User: What surface does the nanobody cover on this target, a helix-turn-helix transcriptional regulator from Verrucomicrobiaceae?

Target: MNSGSRPVVGRADIGTALSYISRHACEGLTPARVVKETQQVSLPRFSRSFLAATGLTLRAAIRQCQLEEVRRLLLRTELTPDFIAGQCGFRGLREATRAFLDAGCEVPHALRPRPDHAAVDTRRLTRPMQ

Starting nanobody: QVQLQESGGGLVQAGGSLRLSCAASAAIFSSNIYGWYRQAPGKERAAAAAAGNNGDTYAADSVKGRFTISRDNAKNTVYLQMNSLKPEDTAVYYCAATRSGDPDDSYWGQGTQVTVSS

Computed backbone of the complex, before any changes:
Amino acid sequence: MNSGSRPVVGRADIGTALSYISRHACEGLTPARVVKETQQVSLPRFSRSFLAATGLTLRAAIRQCQLEEVRRLLLRTELTPDFIAGQCGFRGLREATRAFLDAGCEVPHALRPRPDHAAVDTRRLTRPMQ
Amino acid sequence: QVQLQESGGGLVQAGGSLRLSCAASAAIFSSNIYGWYRQAPGKERAAAAAAGNNGDTYAADSVKGRFTISRDNAKNTVYLQMNSLKPEDTAVYYCAATRSGDPDDSYWGQGTQVTVSS
């Protein structure tokens, strides 16, 4: 309970935002909705606080959770990769694959188009050197 | 407690049709994916069809063209229309709801028996 002990307005709650993103990332979630549903500060103010605290933009944090959910559903279900990508906030398989590459993540095998061609390009693009 | 209730199962002759219904609470109905799973005697439970909250659907190859899943948001109900039924479709059919991003948010109904006689 924050009322009565310190001002609530103007204080960022990073933990609540992270929990909300984790639960809702695949539901068409936007940074604006995260702030609307979890914070009492403006979107620009919260966005700066979130980036400072986590090292990620709100958009990147949402995308990371979407990619994690794609991996989880591919592992735990018999649903097709294209259907799974759609449920996780992507227009389809191509967009989900690009999102893995853009994040520097290894593309899950089930999403790869053609192993001989895609694997070569994917390996060169999936992880930046440290 | 379980918030999914299947109905519409029963005995049907091969070539016939059945419509299964899965009534969901409003809270669960906002879940991302509804699926129909089936378990035939002596076999593992397997996905038959699924519907996302974005209008996309999935059907397993063994039922594609014969089974159609749909959602009725006004009734908080998911349907599985099963046409051209075959004896190998005999199974207990389970409705399941999977909410994205929450591993404890998978909910299952009690199951409804479908028996297809030759």
């Amino acid at each position: 309970m924050n009322s009565g002990s310190r001002p609530v307005v103007g204080r960022a709650d990073i933990g609540t935002a992270l929990s909300y993103i984790s639960r809702h990332a695949c539901e068409g979630l936007t940074p604006a909705r995260v702030v609307k549903e979890t914070q009492q500060v403006s979107l620009p103010r919260f966005s700066r606080s979130f980036l400072a605290a986590t090292g990620l933009t709100l958009r990147a944090a949402i995308r990371q959770c979407q990619l994690e959910e794609v991996r989880r559903l591919l592992l735990r279900t018999e649903l097709t990769p294209d259907f799974i990508a759609g449920q996780c906030g992507f227009r389809g398989l191509r967009e989900a694959t690009r999102a893995f590459l853009d994040a520097g993540c290894e593309v899950p095998h089930a999403l790869r188009p053609r192993p001989d061609h895609a694997a070569v390009d994917t390996r060169r693009l999936t992880r930046p050197m440290q | 407690q379980v918030q999914l209730q299947e109905s519409g199962g029963g005995l049907v002759q091969a070539g016939g049709s059945l419509r299964l219904s899965c009534a969901a609470s409003a809270a669960i109905f906002s879940s991302n994916i509804y699926g129909w799973y089936r378990q035939a005697p002596g076999k593992e439970r397997a996905a038959a069809a699924a519907a996302g909250n974005n209008g996309d659907t999935y059907a397993a190859d063994s039922v594609k063209g014969r089974f159609t899943i749909s959602r009725d948001n006004a009734k908080n109900t998911v349907y599985l229309q099963m046409n051209s039924l075959k004896p190998e479709d005999t199974a207990v059919y389970y409705c399941a709801a999977t909410r994205s991003g929450d591993p404890d948010d998978s909910y299952w109904g009690q199951g409804t028996q479908v028996t297809v006689s030759s």

Advisor: The site spans helical stretches around the target's Arg23, Arg72 and Phe83, the loops beside them, and part of the tail near Pro128. Every structure and binding outcome here is predicted, and none is measured. Numbering runs sequentially along each chain, with no antibody scheme.

User: Take the starting nanobody as the working design. What happens with Asn32→Gln in CDR1, Asn54→Arg and Tyr58→Arg in CDR2, and Arg99→Asn in CDR3?

Advisor: This mutant is less likely to bind, by the model. Neither it nor the starting design settles into a reliable pose, so contacts cannot explain the difference. The edits are dropped.

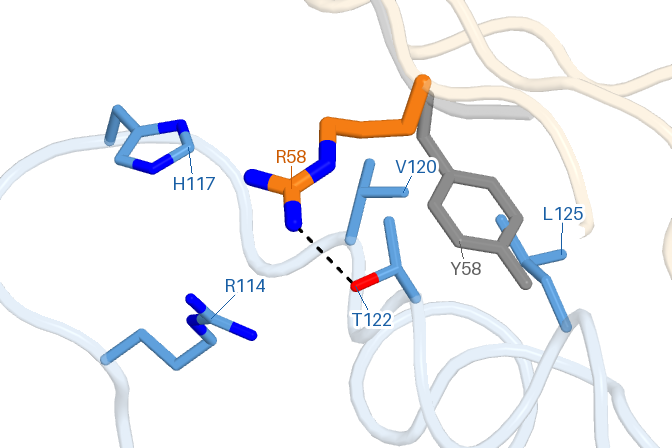
Tyr58→Arg near the target's His117, Val120 and Leu125, with the old binder overlaid on the new pose, the old side chain gray, the new one orange and target residues blue. Throughout, dashed lines are the polar contacts of just the one model drawn; the description keeps to bonds found in a majority of the models.

User: And Asn54→Asp alone?

Advisor: It is predicted to weaken binding, so Asn54 stays. The edit trades a neutral amide for a negative charge of similar size, but the placement is too uncertain to say what that charge meets.

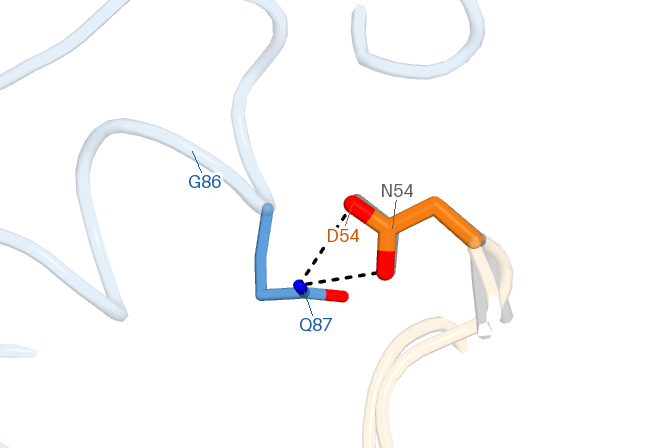
Asn54→Asp near the target's Gly86 and Gln87, with the old binder overlaid on the new pose.

User: What about Asn32→Arg, Ala51→Tyr, Tyr58→Val and Asp102→Glu?

Advisor: Predicted binding is about the same. Despite edits in all three CDRs, there is still no dependable pose, and the working design stands.

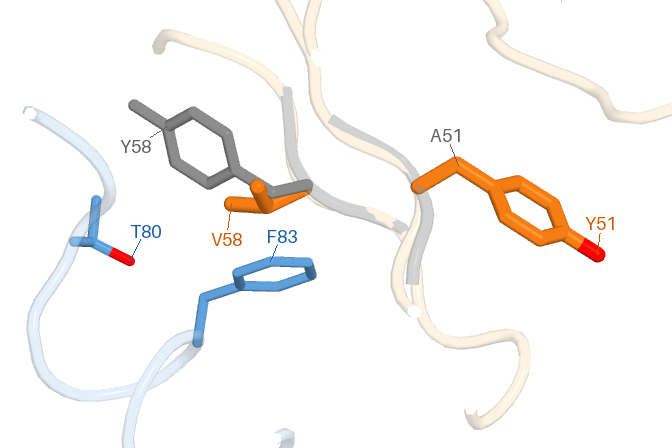
Tyr58→Val and Ala51→Tyr near the target's Thr80 and Phe83, with the old binder overlaid on the new pose.

User: How does Asp56→Met in CDR2 fare?

Advisor: The mutant is about as likely to bind as before, by the model. A flexible, nonpolar side chain in place of the acid leaves the docking unresolved, and it is not kept.

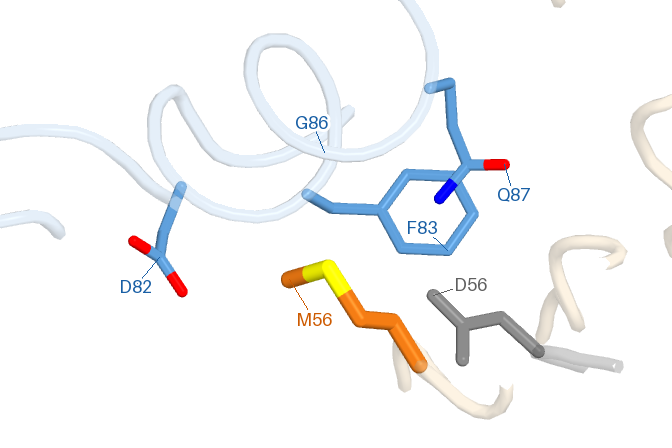
Asp56→Met beside the target's Asp82, Phe83 and Gln87.

User: And Asp56→Phe?

Advisor: That is predicted to weaken binding, so Asp56 stays. Since methionine makes little difference, the rigid ring may matter more than the lost charge, though no trustworthy pose supports that inference.

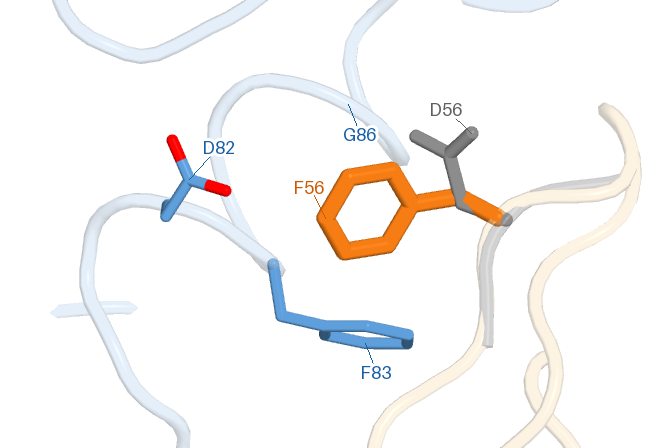
Asp56→Phe near the target's Asp82, Phe83 and Gly86, with the old binder overlaid on the new pose.

User: What does Gly101→Ser do in CDR3?

Advisor: It makes the nanobody less likely to bind, by the model. Serine restricts the backbone more than glycine does, but with neither version reliably placed, the cause is unknown. Gly101 remains.

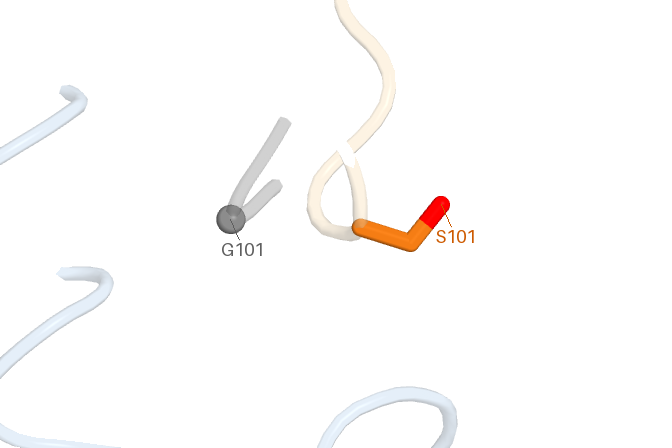
Gly101→Ser, with the old binder overlaid on the new pose and no target residue close enough to draw.

User: What about Ser31→Arg, Tyr58→Glu and Ser100→Arg, one edit in each CDR?

Advisor: Together they are predicted to strengthen binding, and this mutant becomes the working design. A well-defined pose now appears. The binder's Glu58 hydrogen-bonds to both the side chain and backbone of the target's Thr80, and lies against Thr80 and Phe83. A carboxylate is a good acceptor for such hydroxyl and backbone groups.

The binder's Arg100 hydrogen-bonds to the backbone of the target's Ser22 and rests on Glu69. Its Arg31 sits against the target's Arg23, a potentially unfavorable pairing of positive charges. No single edit can take the credit.

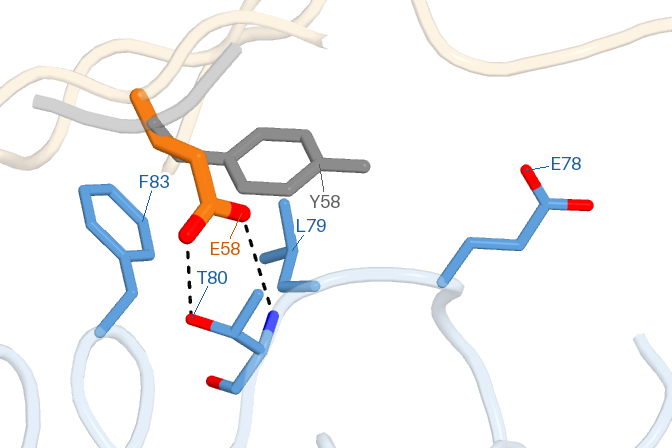
Tyr58→Glu beside the target's Leu79, Thr80 and Phe83.

User: On that background, what does Gly101→Arg do?

Advisor: Binding is predicted to weaken. Gly101 has no consistent contact with the target, and with arginine there the pose becomes uncertain. The contacts offer no explanation, and the edit is dropped.

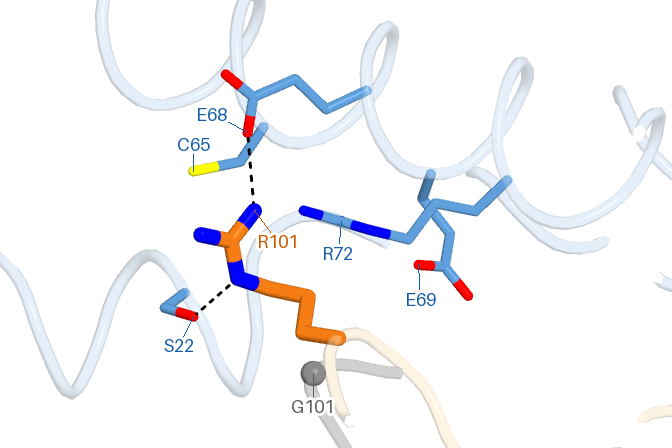
Gly101→Arg near the target's Ser22, Glu68, Glu69 and Arg72.

User: And Gly52→Ile, Arg99→Glu and Arg100→Ser?

Advisor: This mutant is far less likely to bind, by the model, and is discarded. In the working design, Gly52 grazes the target's Phe83 and Gln87, the backbone of Arg99 hydrogen-bonds to the target's Arg72, and Arg100 reaches Ser22 and Glu69. The mutant has no reliable pose. Isoleucine may crowd CDR2, serine lacks arginine's reach, and CDR3 loses much of its positive charge, so any of the edits could be responsible.

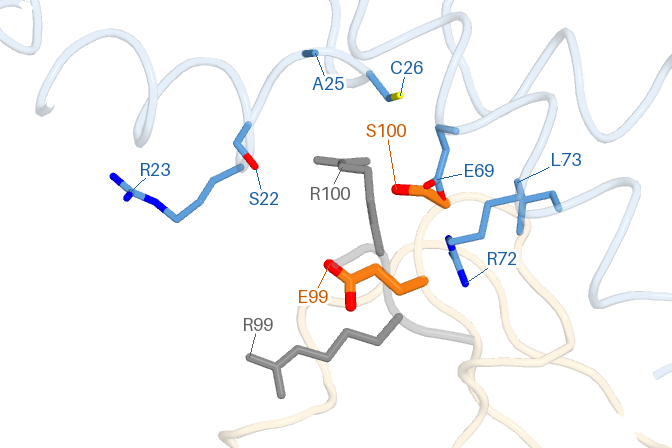
Arg100→Ser and Arg99→Glu near the target's Ser22, Glu69 and Arg72, with the mutant overlaid on the earlier pose.

User: What comes of Ala50→Gly, Glu58→Tyr and Asp105→Leu?

Advisor: They are predicted to weaken binding and are not kept. Beforehand, the binder's Ala50 rests on the target's Phe83, Glu58 bonds to Thr80, and Asp105 forms salt bridges with Arg72 and Arg76. The edits remove the methyl group and both carboxylates behind those contacts, and the pose becomes unreliable. Which loss matters is unresolved.

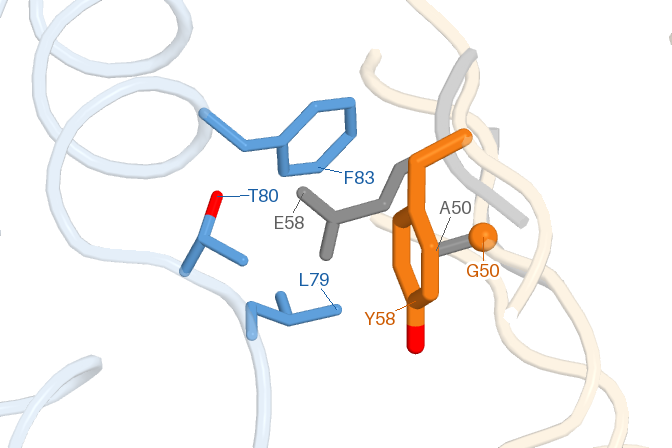
Glu58→Tyr and Ala50→Gly near the target's Leu79, Thr80 and Phe83, with the mutant overlaid on the earlier pose.

User: How about Thr57→Asp?

Advisor: By the model, the mutant is less likely to bind, so Thr57 stays. It only brushes the target's Phe83, yet replacing it unsettles the pose. An acid between the binder's Asp56 and Glu58 may concentrate too much negative charge beside that nonpolar ring.

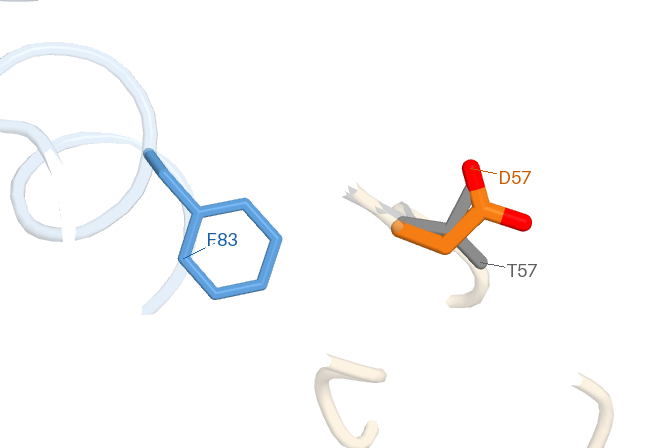
Thr57→Asp near the target's Phe83, with the mutant overlaid on the earlier pose.

User: And Asp56→Leu, Thr57→Trp and Glu58→Gln together?

Advisor: They are predicted to weaken binding sharply, and the working design stands. All three original residues touch the target's Phe83, and Glu58 also bonds to Thr80. The mutant cannot be placed with confidence. Tryptophan may be too bulky here, and glutamine is a weaker hydrogen-bond acceptor than glutamate, but these effects are not separated.

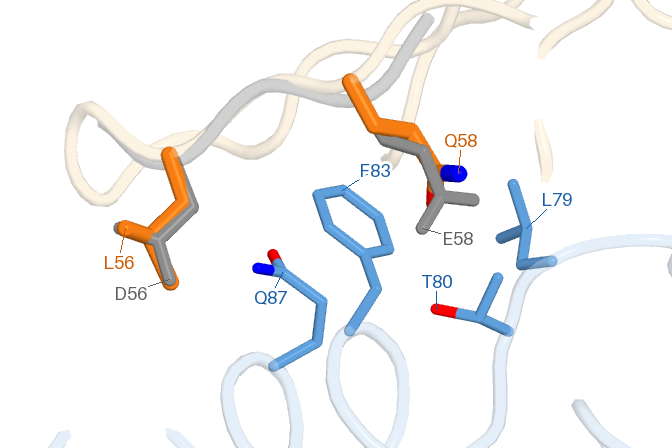
Glu58→Gln and Asp56→Leu near the target's Thr80, Phe83 and Gln87, with the mutant overlaid on the earlier pose.

User: What does Asn53→Thr do in CDR2?

Advisor: It is predicted to strengthen binding and joins the working design. Both residues hydrogen-bond through their backbone to the target's Gln87, so that contact doesn't explain the gain. Threonine's branched side chain may help hold the loop in a suitable shape.

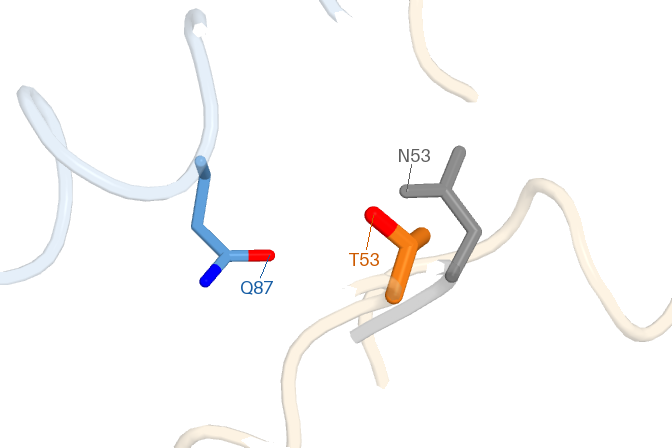
Asn53→Thr beside the target's Gln87.

User: What about Arg31→Lys, Glu58→Leu, Asp102→Leu and Asp104→Ile?

Advisor: This mutant is less likely to bind, by the model, and is dropped. It does make new contacts. Lys31 forms a salt bridge with the target's Glu27, where Arg31 sat near Arg23. Leu58 spreads across the target's Leu79, Thr80, Phe83 and tail, and the binder's Asp56 pairs with Arg127. Where the two CDR3 aspartates had no lasting contact, Leu102 grazes Ser22 and Arg72, and Ile104 rests on Arg76.

However, leucine cannot make the side-chain hydrogen bonds that Glu58 made to Thr80. The binder's Ala50 also leaves Phe83, Ile33 shifts from Leu73 to Phe83, and Thr98 loses its bond to Arg72. The extra packing may not repay those losses.

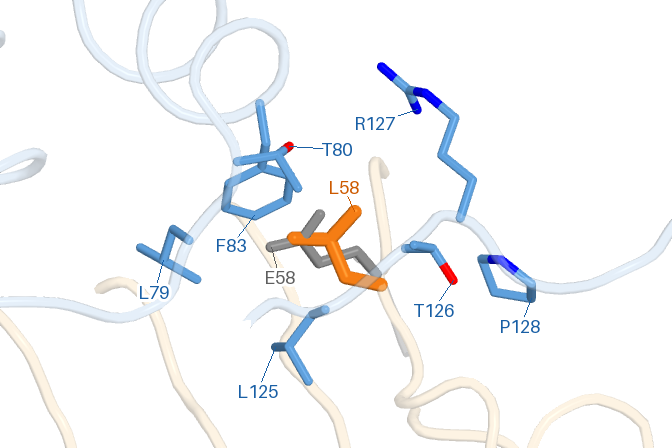
Glu58→Leu among the target's Leu79, Thr80, Phe83 and Leu125 to Pro128.

User: And Arg31→Asn, Asn54→Asp, Asp56→Glu and Asp105→Glu?

Advisor: Predicted binding weakens, so none is kept. Asp54 preserves the hydrogen bond Asn54 made to the target's Gln87, but Asn31 only skims Glu27, Glu56 has a lighter hold on Phe83 than Asp56 did, and Glu105 loses even a faint touch on Arg72. The binder's Thr98 loses its bond to Arg72, while Arg100 leaves Glu69 and bonds to the backbone of Gln87. The looser fit may explain the result.

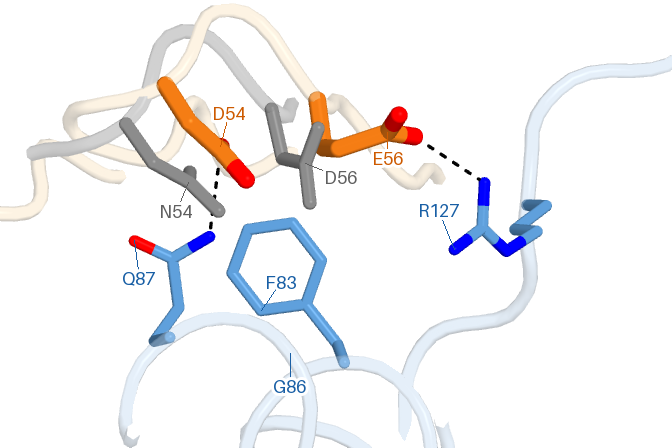
Asn54→Asp and Asp56→Glu near the target's Phe83, Gln87 and Arg127.

User: What happens with Arg31→His, Asp56→Asn, Glu58→Lys and Asp104→His?

Advisor: The mutant is much less likely to bind, by the model, and is set aside. No dependable pose remains. Arg31 was near the target's Arg23, Asp56 lay on Phe83, and Asp104 had no steady partner. Glu58→Lys is a plausible contributor, since it puts a positive hydrogen-bond donor where an acceptor met Thr80, but it is not isolated.

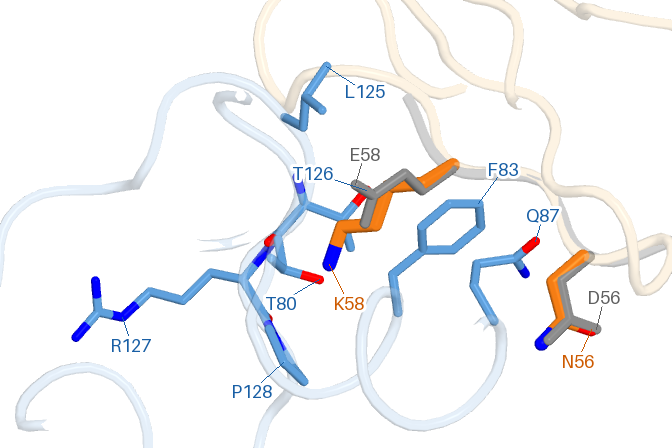
Glu58→Lys and Asp56→Asn near the target's Thr80, Phe83 and Arg127, with the mutant overlaid on the earlier pose.

User: How do Thr98→Ile, Gly101→Arg, Asp105→Leu and Ser106→Phe fare, all in CDR3?

Advisor: They are predicted to strengthen binding greatly, giving a new working design. Where Gly101 just brushed the target's Glu69 and Arg72, Arg101 forms salt bridges with Glu68 and Glu69 and hydrogen-bonds to the backbones of Ser22 and Cys65. Leu105 lies against Arg72, Leu73 and Arg76, where Asp105 by now only grazed Arg72. The carbon stems of arginines can offer a leucine a nonpolar surface.

Phe106 rests on the target's Thr77 and Thr126, whereas serine had no regular partner. Ile98 gives up threonine's bond to Arg72 and lightly touches Leu73 and Leu79. Elsewhere, the binder's Arg31 gains a salt bridge with Glu27, Thr53 bonds further to Gln87, and Ile33 shifts from Leu73 to Phe83.

Gly101→Arg alone was predicted to weaken an earlier design, as was a group containing Asp105→Leu. Their value seems to depend on the surrounding residues, so the credit goes to the combination.

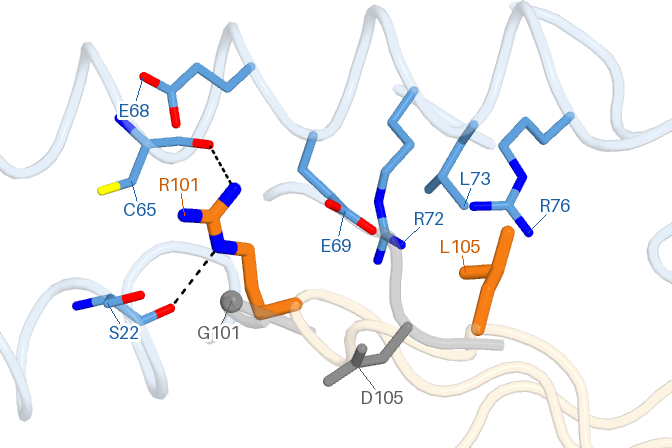
Gly101→Arg and Asp105→Leu beside the target's Glu68, Glu69, Arg72, Leu73 and Arg76.

User: And Ile33→Ser, Pro103→Tyr, Asp104→His and Leu105→Asp?

Advisor: These are predicted to weaken binding severely and are rejected. Ile33 rested on the target's Phe83 and Gln87, and Leu105 on Arg72, Leu73 and Arg76, while Pro103 and Asp104 only skimmed that arginine patch. The mutant has no convincing pose. Making two nonpolar contact residues small and polar may be the cause, though removing proline could also reshape CDR3.

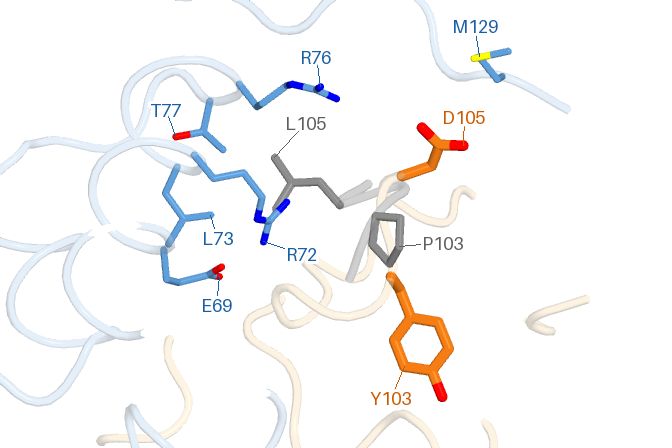
Leu105→Asp and Pro103→Tyr near the target's Arg72, Leu73 and Arg76, with the mutant overlaid on the earlier pose.

User: Which design comes out best overall?

Advisor: The one carrying Ser31→Arg, Asn53→Thr, Tyr58→Glu, Thr98→Ile, Ser100→Arg, Gly101→Arg, Asp105→Leu and Ser106→Phe. By the model, it is far more likely to bind than the start, and its interface is confidently placed.

Final nanobody: QVQLQESGGGLVQAGGSLRLSCAASAAIFSRNIYGWYRQAPGKERAAAAAAGTNGDTEAADSVKGRFTISRDNAKNTVYLQMNSLKPEDTAVYYCAAIRRRDPDLFYWGQGTQVTVSS

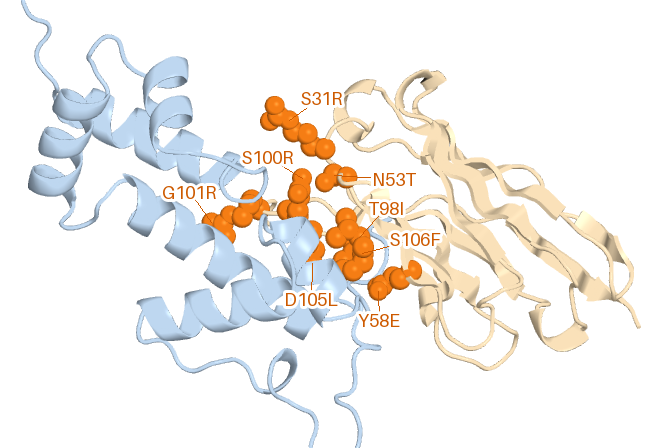
The whole final complex, with the target pale blue, the binder pale orange and side chains that differ from the start as orange spheres.

User: So what does this target want from a binder?

Advisor: The predictions favor close packing around the target's Phe83, from the binder's Ile33, Ala50, Asp56 and Glu58, with polar groups alongside: glutamate at 58 for Thr80, and Thr53 and Asn54 for Gln87.

They also favor long, positive side chains toward the target's acidic residues, with the binder's Arg31 meeting Glu27, and Arg100 and Arg101 gathering around Glu69 and nearby backbone. Arg101 is favored only in the remodelled CDR3, where nonpolar Leu105 covers the target's Arg72, Leu73 and Arg76, and Phe106 covers Thr77 and Thr126. The framework completes the interface, with Ala47 against the target's Glu78, and Arg45 and Trp108 against Pro128.

The predictions argue against aspartate at binder positions 54 and 57. Replacing Glu58, shortening Arg100, or making Ile33 and Leu105 polar also looks unfavorable, though those edits appear only in groups. Added contacts are not enough in themselves, and an edit is best judged together with the loop around it.